Designing a nanobody against a phosphopantetheine-binding protein

The target, from Terasakiella pusilla: MTKQMTREEVTEFLFSKEWVPGVTLDESSLDKTFSEVGLDSLDLLNVIVEFEDELEIDIDINGEENISTLNNVIDLILRIQADPKIQQVG

The starting nanobody: QVQLQESGGGLVQAGGSLRLSCAASGSTSISDDTGWYRQAPGKEREFVAGIDSSGGNKYADSVKGRFTISRDNDTVYLQMNSLKPEDTAVYYCAALEEPPDHPFKVWRYWGQGTQVTVSS

Co-folded model of the target and the binder:
């Protein structure tokens, strides 16, 4: 069965985690770059892995474009979970 | 095609040590960020340690002081000392790469996992 999240749920998931000690994400963070919010590329890797685990899917981001802000990641997650090739038939 | 391969797992007694290796095949550019994760039976996969392209390190609190991540050329190592039964898990490496000829694109690769079993 496919587990899906709304945009609000994806956003709340991002805000609920402490990806970097002492860095708090909120609405003002969504259009900033990862560097501007204090996230490095290891943090991006962790974000992707956590969503893979939460949604119980394999997120294939090879060749994905425009992943430079948190909004870009949210858009990616929403697109990936809606992709028919990813959804399980059960 | 890039493929990650973990090695170095095995059975060890509590207090012992193991060194895991993560290497890429078919690529010369896995100098980017690499992370180790683990998953024990019945538990969620968790972050263990990571090394960024600049050599900066991050560790989960549960392994700080016992595990050391390092890189030599295109191989990433996880030295695991003072192992405990609760470290028993399948260990996975993952890498995130931004190819130079495709700015604004990212690539994420996983390995197949290597079993680490720590007996009391």

The site is a hydrophobic helical face (target L42, L44, L45, I48 and V49), bordered by acidic residues and a loop from target D58 to I67. Numbering is sequential along each chain, and residues belong to the binder unless marked as the target's. All structures and binding effects are computed, not measured.

1. Suppose I51L and L96M are introduced: what happens to binding? It is predicted to decrease. I51 only grazes target L42, whereas L96 rests against target S41, L44 and L45. Methionine may fit that patch less well, but the candidate has no reliable pose to confirm it.

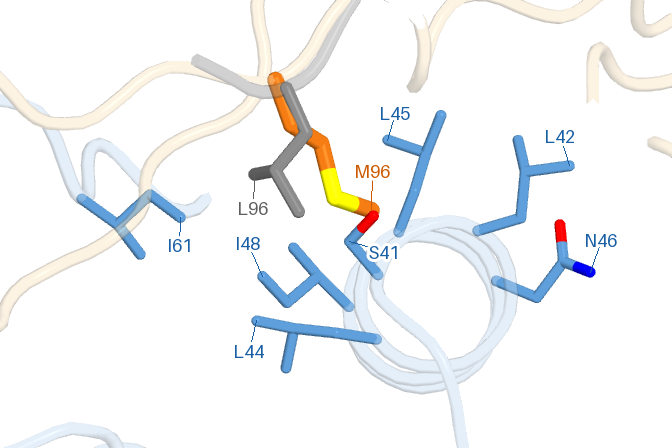
L96M overlaid on the earlier pose near target S41, L44 and L45, with the old side chain gray, the new orange and target residues blue. Dashes in these pictures mark polar contacts in a single prediction; the discussion ignores those that don't recur across predictions.

2. Which label fits K58I with R108V: beneficial, detrimental or neutral? Detrimental, by prediction. K58 forms salt bridges with target D40 and D43, and R108 with target E52. Neither replacement can pair with an acid, though the pose is too uncertain to show what matters.

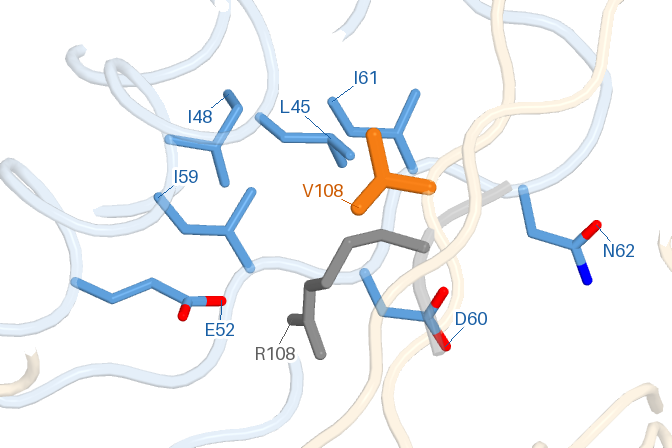
R108V near target L45, E52 and I59.

3. Weaker or stronger: the binder with A94Y and R108Y? Neither, as modelled, so the start remains the best design so far. Y94 adds contact with target L42, while Y108 gives up the bridge to target E52 and lies against target I61. The pose shifts and D33 leaves target S41, so gains and losses may cancel.

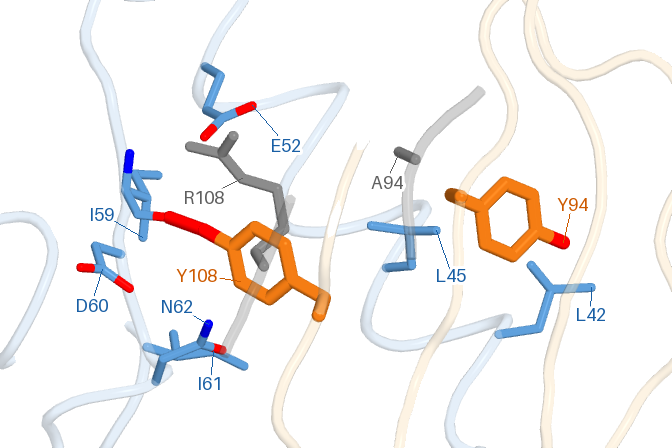
A94Y and R108Y near target L42, L45 and I61.

4. Good or bad for binding: F104G with V106Y? Good, in the prediction, and both are kept. The old residues merely brush the target. Y106 now nestles against target L44 and I67, and G104 and Y106 form backbone hydrogen bonds with target I67 and G63, respectively. Together they appear to seat the binder's CDR3 loop along the target loop.

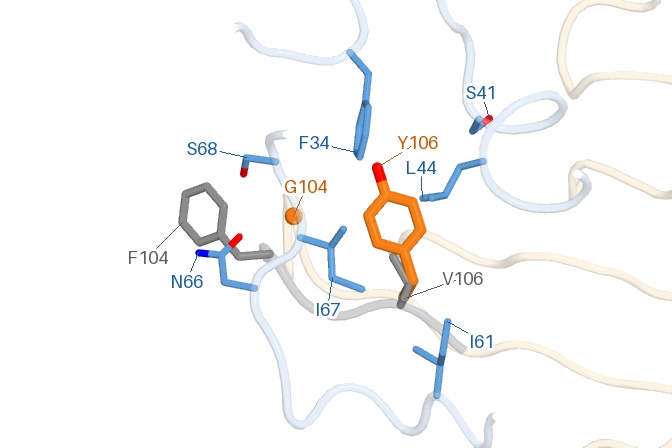
F104G and V106Y near target L44, N66 and I67.

5. What happens to binding with Y106V and R108P? Predicted binding falls sharply, with no dependable pose. Valine removes the ring lying on target L44 and I67. Proline lacks both the charge that pairs with target E52 and D58 and a backbone NH, which may disrupt pairing with target I61.

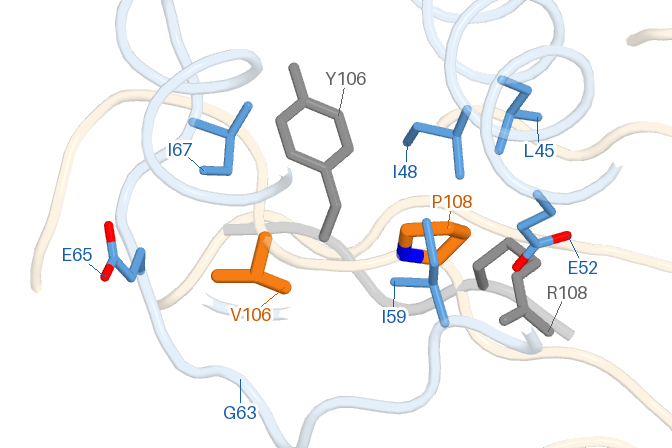
Y106V and R108P near target E52, I59 and I67.

6. Are G50I and K58Y together beneficial, detrimental or neutral? Strongly detrimental, as computed. Tyrosine cannot replace K58's salt bridges to target D40 and D43, and isoleucine may crowd target L42 where glycine leaves room. No convincing pose emerges to test either idea.

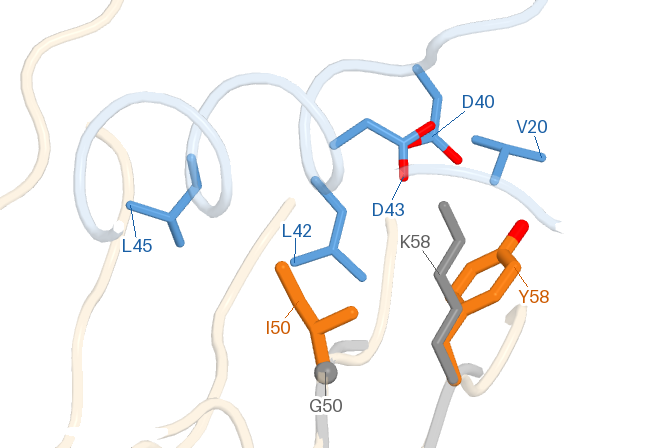
G50I and K58Y overlaid on the earlier pose near target D40, L42 and D43.

7. Is the binder weaker or stronger with T34N and R108Y? Neither, by prediction, and the pair is dropped. Position 34 stays peripheral. Y108 loses the salt bridges but hydrogen-bonds to target E52 and covers target L45, I48, I59 and I61. That packing may offset the losses, which include G104's bond to target I67.

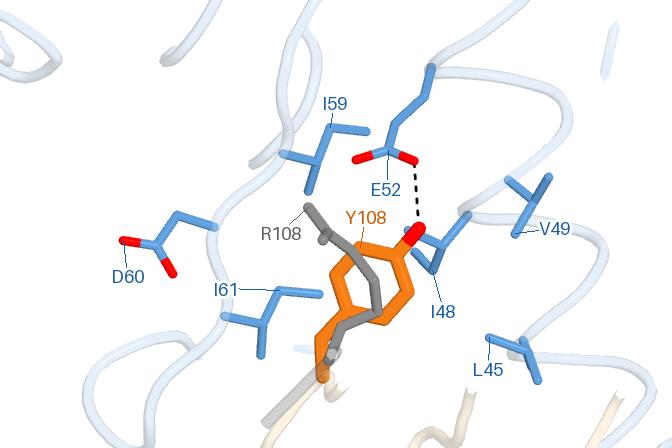
R108Y near target L45, I48 and E52.

8. Good or bad for binding: G35D, G104S and R108I? Very bad, in the model, which cannot place the binder reliably. D35 would put a charge beside hydrophobic target L45, S104 alters a residue bonded to target I67, and I108 cannot bridge to target E52 or D58. Any of these could contribute.

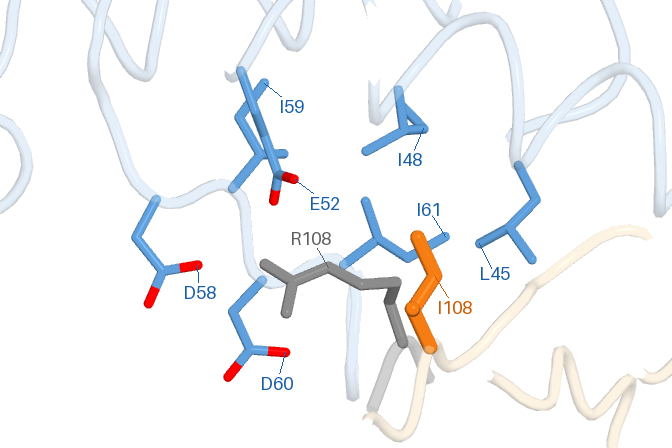
R108I near target E52, D58 and I61.

9. If I51V and G104R go in, what happens to binding? It is predicted to stay put, and neither is kept. Position 51 still skims target L42, and R104 retains the bond to target I67. That bond uses only backbone atoms, which may explain why such a different side chain is tolerated.

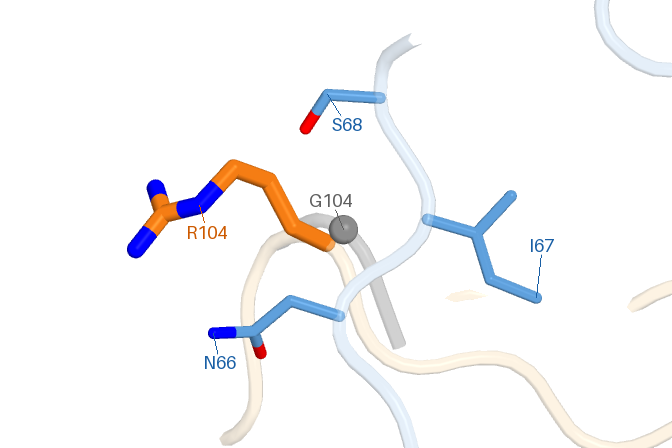
G104R near target N66, I67 and S68.

10. Beneficial, detrimental or neutral: D52E with Y106R? Detrimental, as modelled. E52 keeps a negative charge near target D40. R106 still reaches target L44 but loses target I67, and CDR3 hydrogen bonds to target I61, N62 and G63 disappear. Arginine plausibly suits this hydrophobic patch less well than tyrosine.

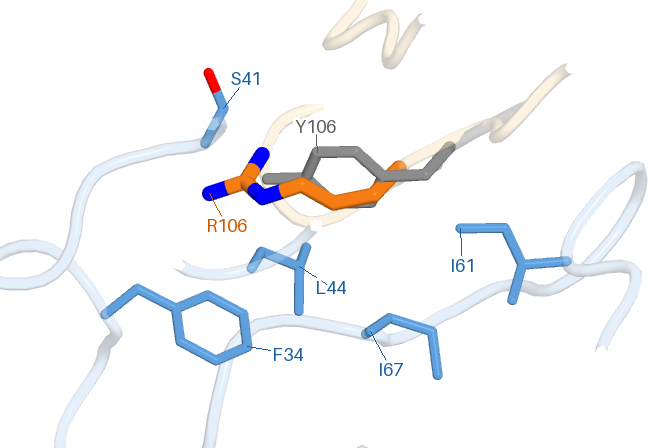
Y106R near target L44, I61 and I67.

11. Weaker or stronger: the binder with T34V, D52S and W107S? Stronger, by prediction, making this the best design so far. V34 stays peripheral, and S107 gives up tryptophan's contacts with target N62 and G63. S52 removes a like charge beside target D40, a plausible source of the gain, though it is not tested alone.

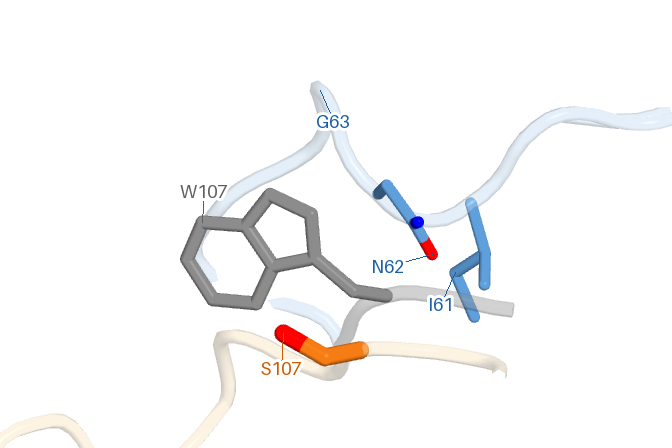
W107S near target I61, N62 and G63.

12. Are S107R and R108Y good or bad for binding? Bad, as computed. R107 hardly engages the target, Y108 again trades salt bridges for packing, and G104 loses a backbone bond to target N66. Y108 is tolerated in candidates 3 and 7, so R107 or the changed surroundings may be responsible.

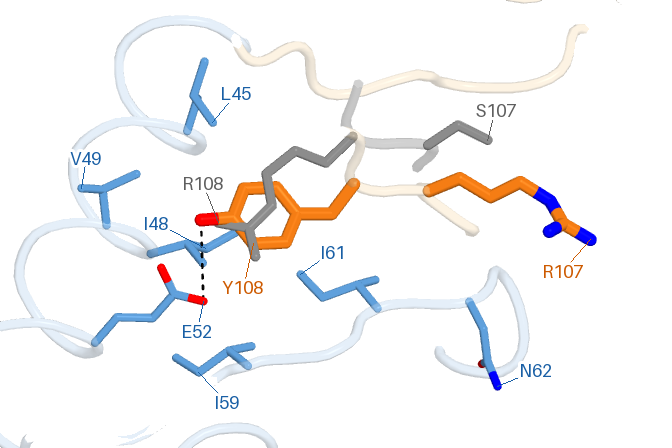
S107R and R108Y near target E52, I61 and N62.

13. What happens to binding on introducing I51L and R108S? Predicted binding holds about level, and the pair is not kept. L51 remains marginal. S108 keeps a backbone hydrogen bond to target N62 but loses the bridges to target E52 and D58. The contacts do not explain why this costs so little.

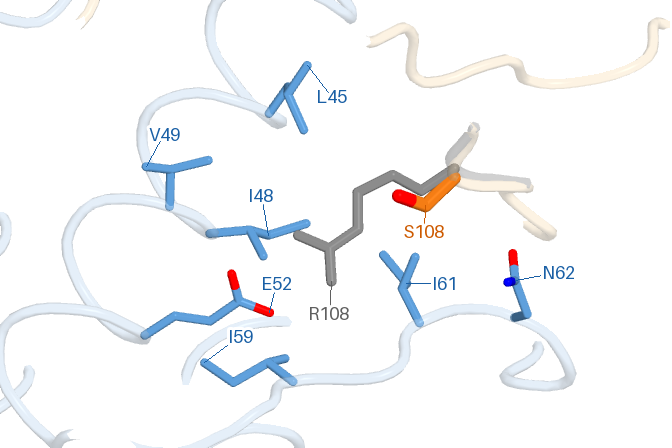
R108S near target E52, I59 and N62.

14. Which label fits P99D with R108K: beneficial, detrimental or neutral? Beneficial, in the prediction, and both carry forward. Position 99 makes no lasting contact, K108 reproduces arginine's interactions, and L96 gains contact with target I48. Such similar contacts leave the cause unclear.

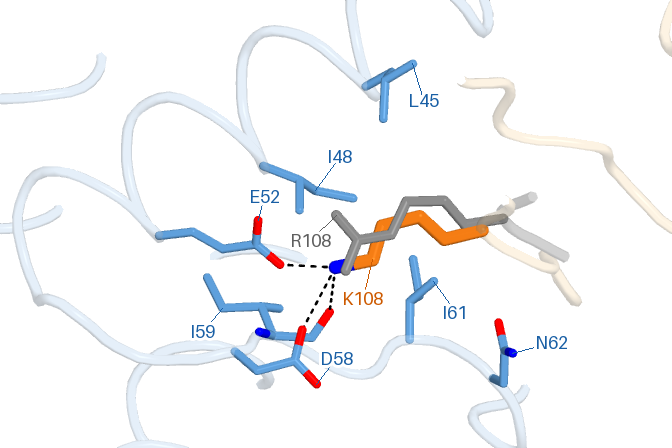
R108K near target I48, E52 and D58.

15. Do D33A and K105S make the binder weaker or stronger? Stronger, as modelled, and both are kept. A33 removes a negative charge near target D40 and touches target L42 as well as S41, while D32 gains a hydrogen bond to target S41. Position 105 barely meets the target either way, so reduced repulsion is a reasonable but unproven explanation.

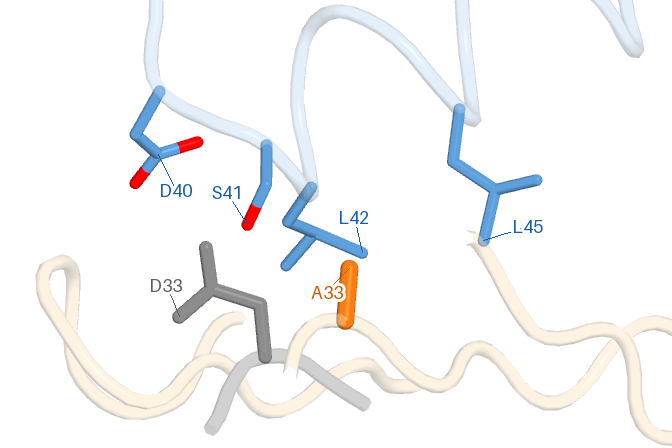
D33A near target D40, S41 and L42.

16. Good or bad for binding: Y106W with K108V? Bad, by prediction. W106 adds hydrogen bonds to target G63 and I67, but V108 loses the salt bridges and the packing against target L45 and I48. D32 also loses its bond to target S41. The new contacts apparently fail to compensate.

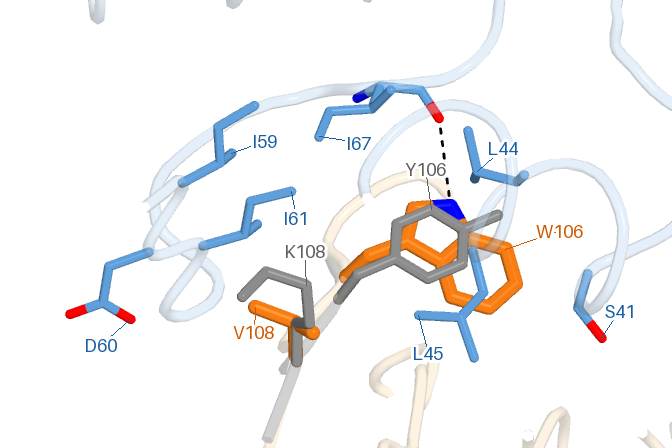
Y106W and K108V near target L44, I61 and I67.

17. Suppose S54L, L96D and Y106F are introduced: what happens to binding? It is predicted to drop steeply, leaving no trustworthy pose. L54 adds hydrophobic bulk near target D40, and F106 loses a hydroxyl. The likeliest culprit, though not isolated, is D96, which would bury a charge against target L44 and L45.

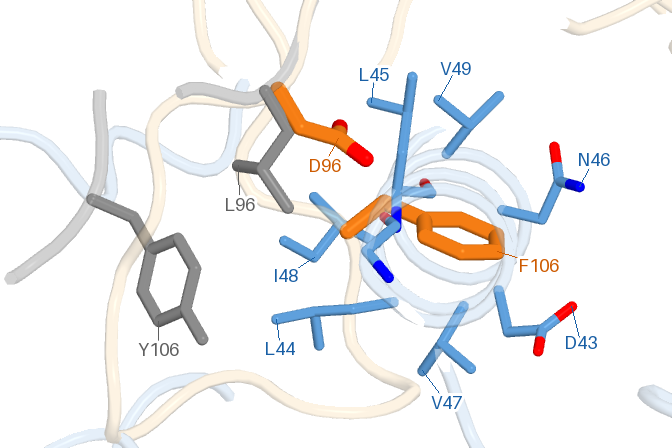
L96D and Y106F overlaid on the earlier pose near target L44 and L45.

18. Beneficial, detrimental or neutral: G50F, S54R and G55K? Strongly detrimental, as computed, and the pose is unresolved. Positive charges near target D40 might seem attractive, but all three replacements add bulk. As in candidate 6, a large residue at position 50 may collide with target L42.

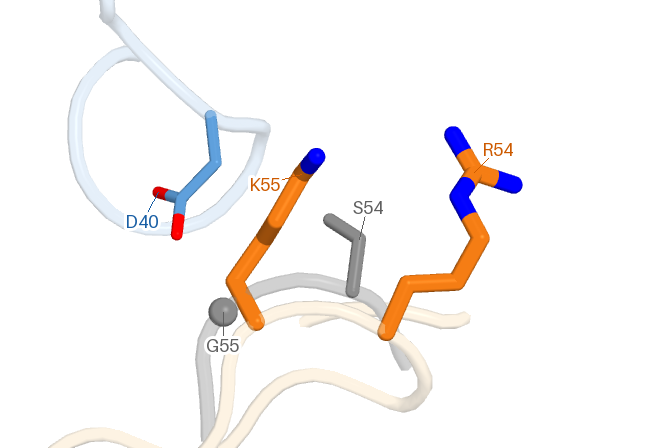
S54R and G55K overlaid on the earlier pose near target D40.

19. Weaker or stronger: the binder with G104S and Y106T? Weaker, in the model. S104 loses the backbone bonds to target N66 and I67, and the smaller T106 keeps target I67 but no longer reaches target L44 or I61. New hydrogen bonds to target S41 and G63 seem insufficient to make up the difference.

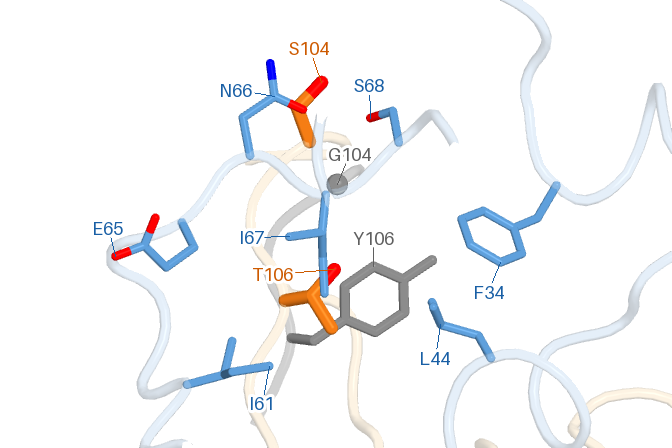
G104S and Y106T near target L44, N66 and I67.

The best design overall is candidate 15, predicted to bind far better than the start, with moderate confidence in its modelled interface. It carries D33A, T34V, D52S, P99D, F104G, K105S, V106Y, W107S and R108K.

Its sequence: QVQLQESGGGLVQAGGSLRLSCAASGSTSISDAVGWYRQAPGKEREFVAGISSSGGNKYADSVKGRFTISRDNDTVYLQMNSLKPEDTAVYYCAALEEDPDHPGSYSKYWGQGTQVTVSS

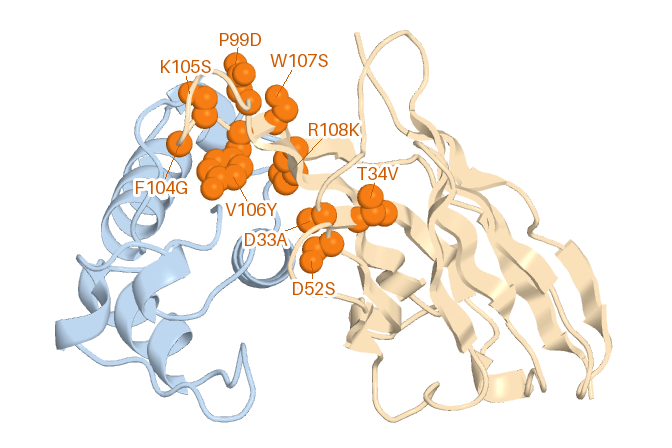
The final complex, with the target pale blue, the binder pale orange and side chains that differ from the start as orange spheres.

The predictions favor a binder that covers the target's hydrophobic face with small residues at 33 and 94, leucine at 96 and tyrosine at 106, supported by framework Y37 and W110 on target V49. At 104, backbone pairing with the target loop appears to matter most, and glycine provides it.

Along the acidic border they favor neutral residues at 33 and 52, near target D40, and retain positive partners: R45 for target D53, K58 for target D43, and K108 for target E52 and D58. The charge at 108 is not indispensable, since serine and tyrosine can be tolerated.

They disfavor bulk at 50, acids at 35 or 96, loss of K58, replacement of Y106, and valine, isoleucine or proline at 108. Every candidate combines replacements, so each of these preferences remains an inference.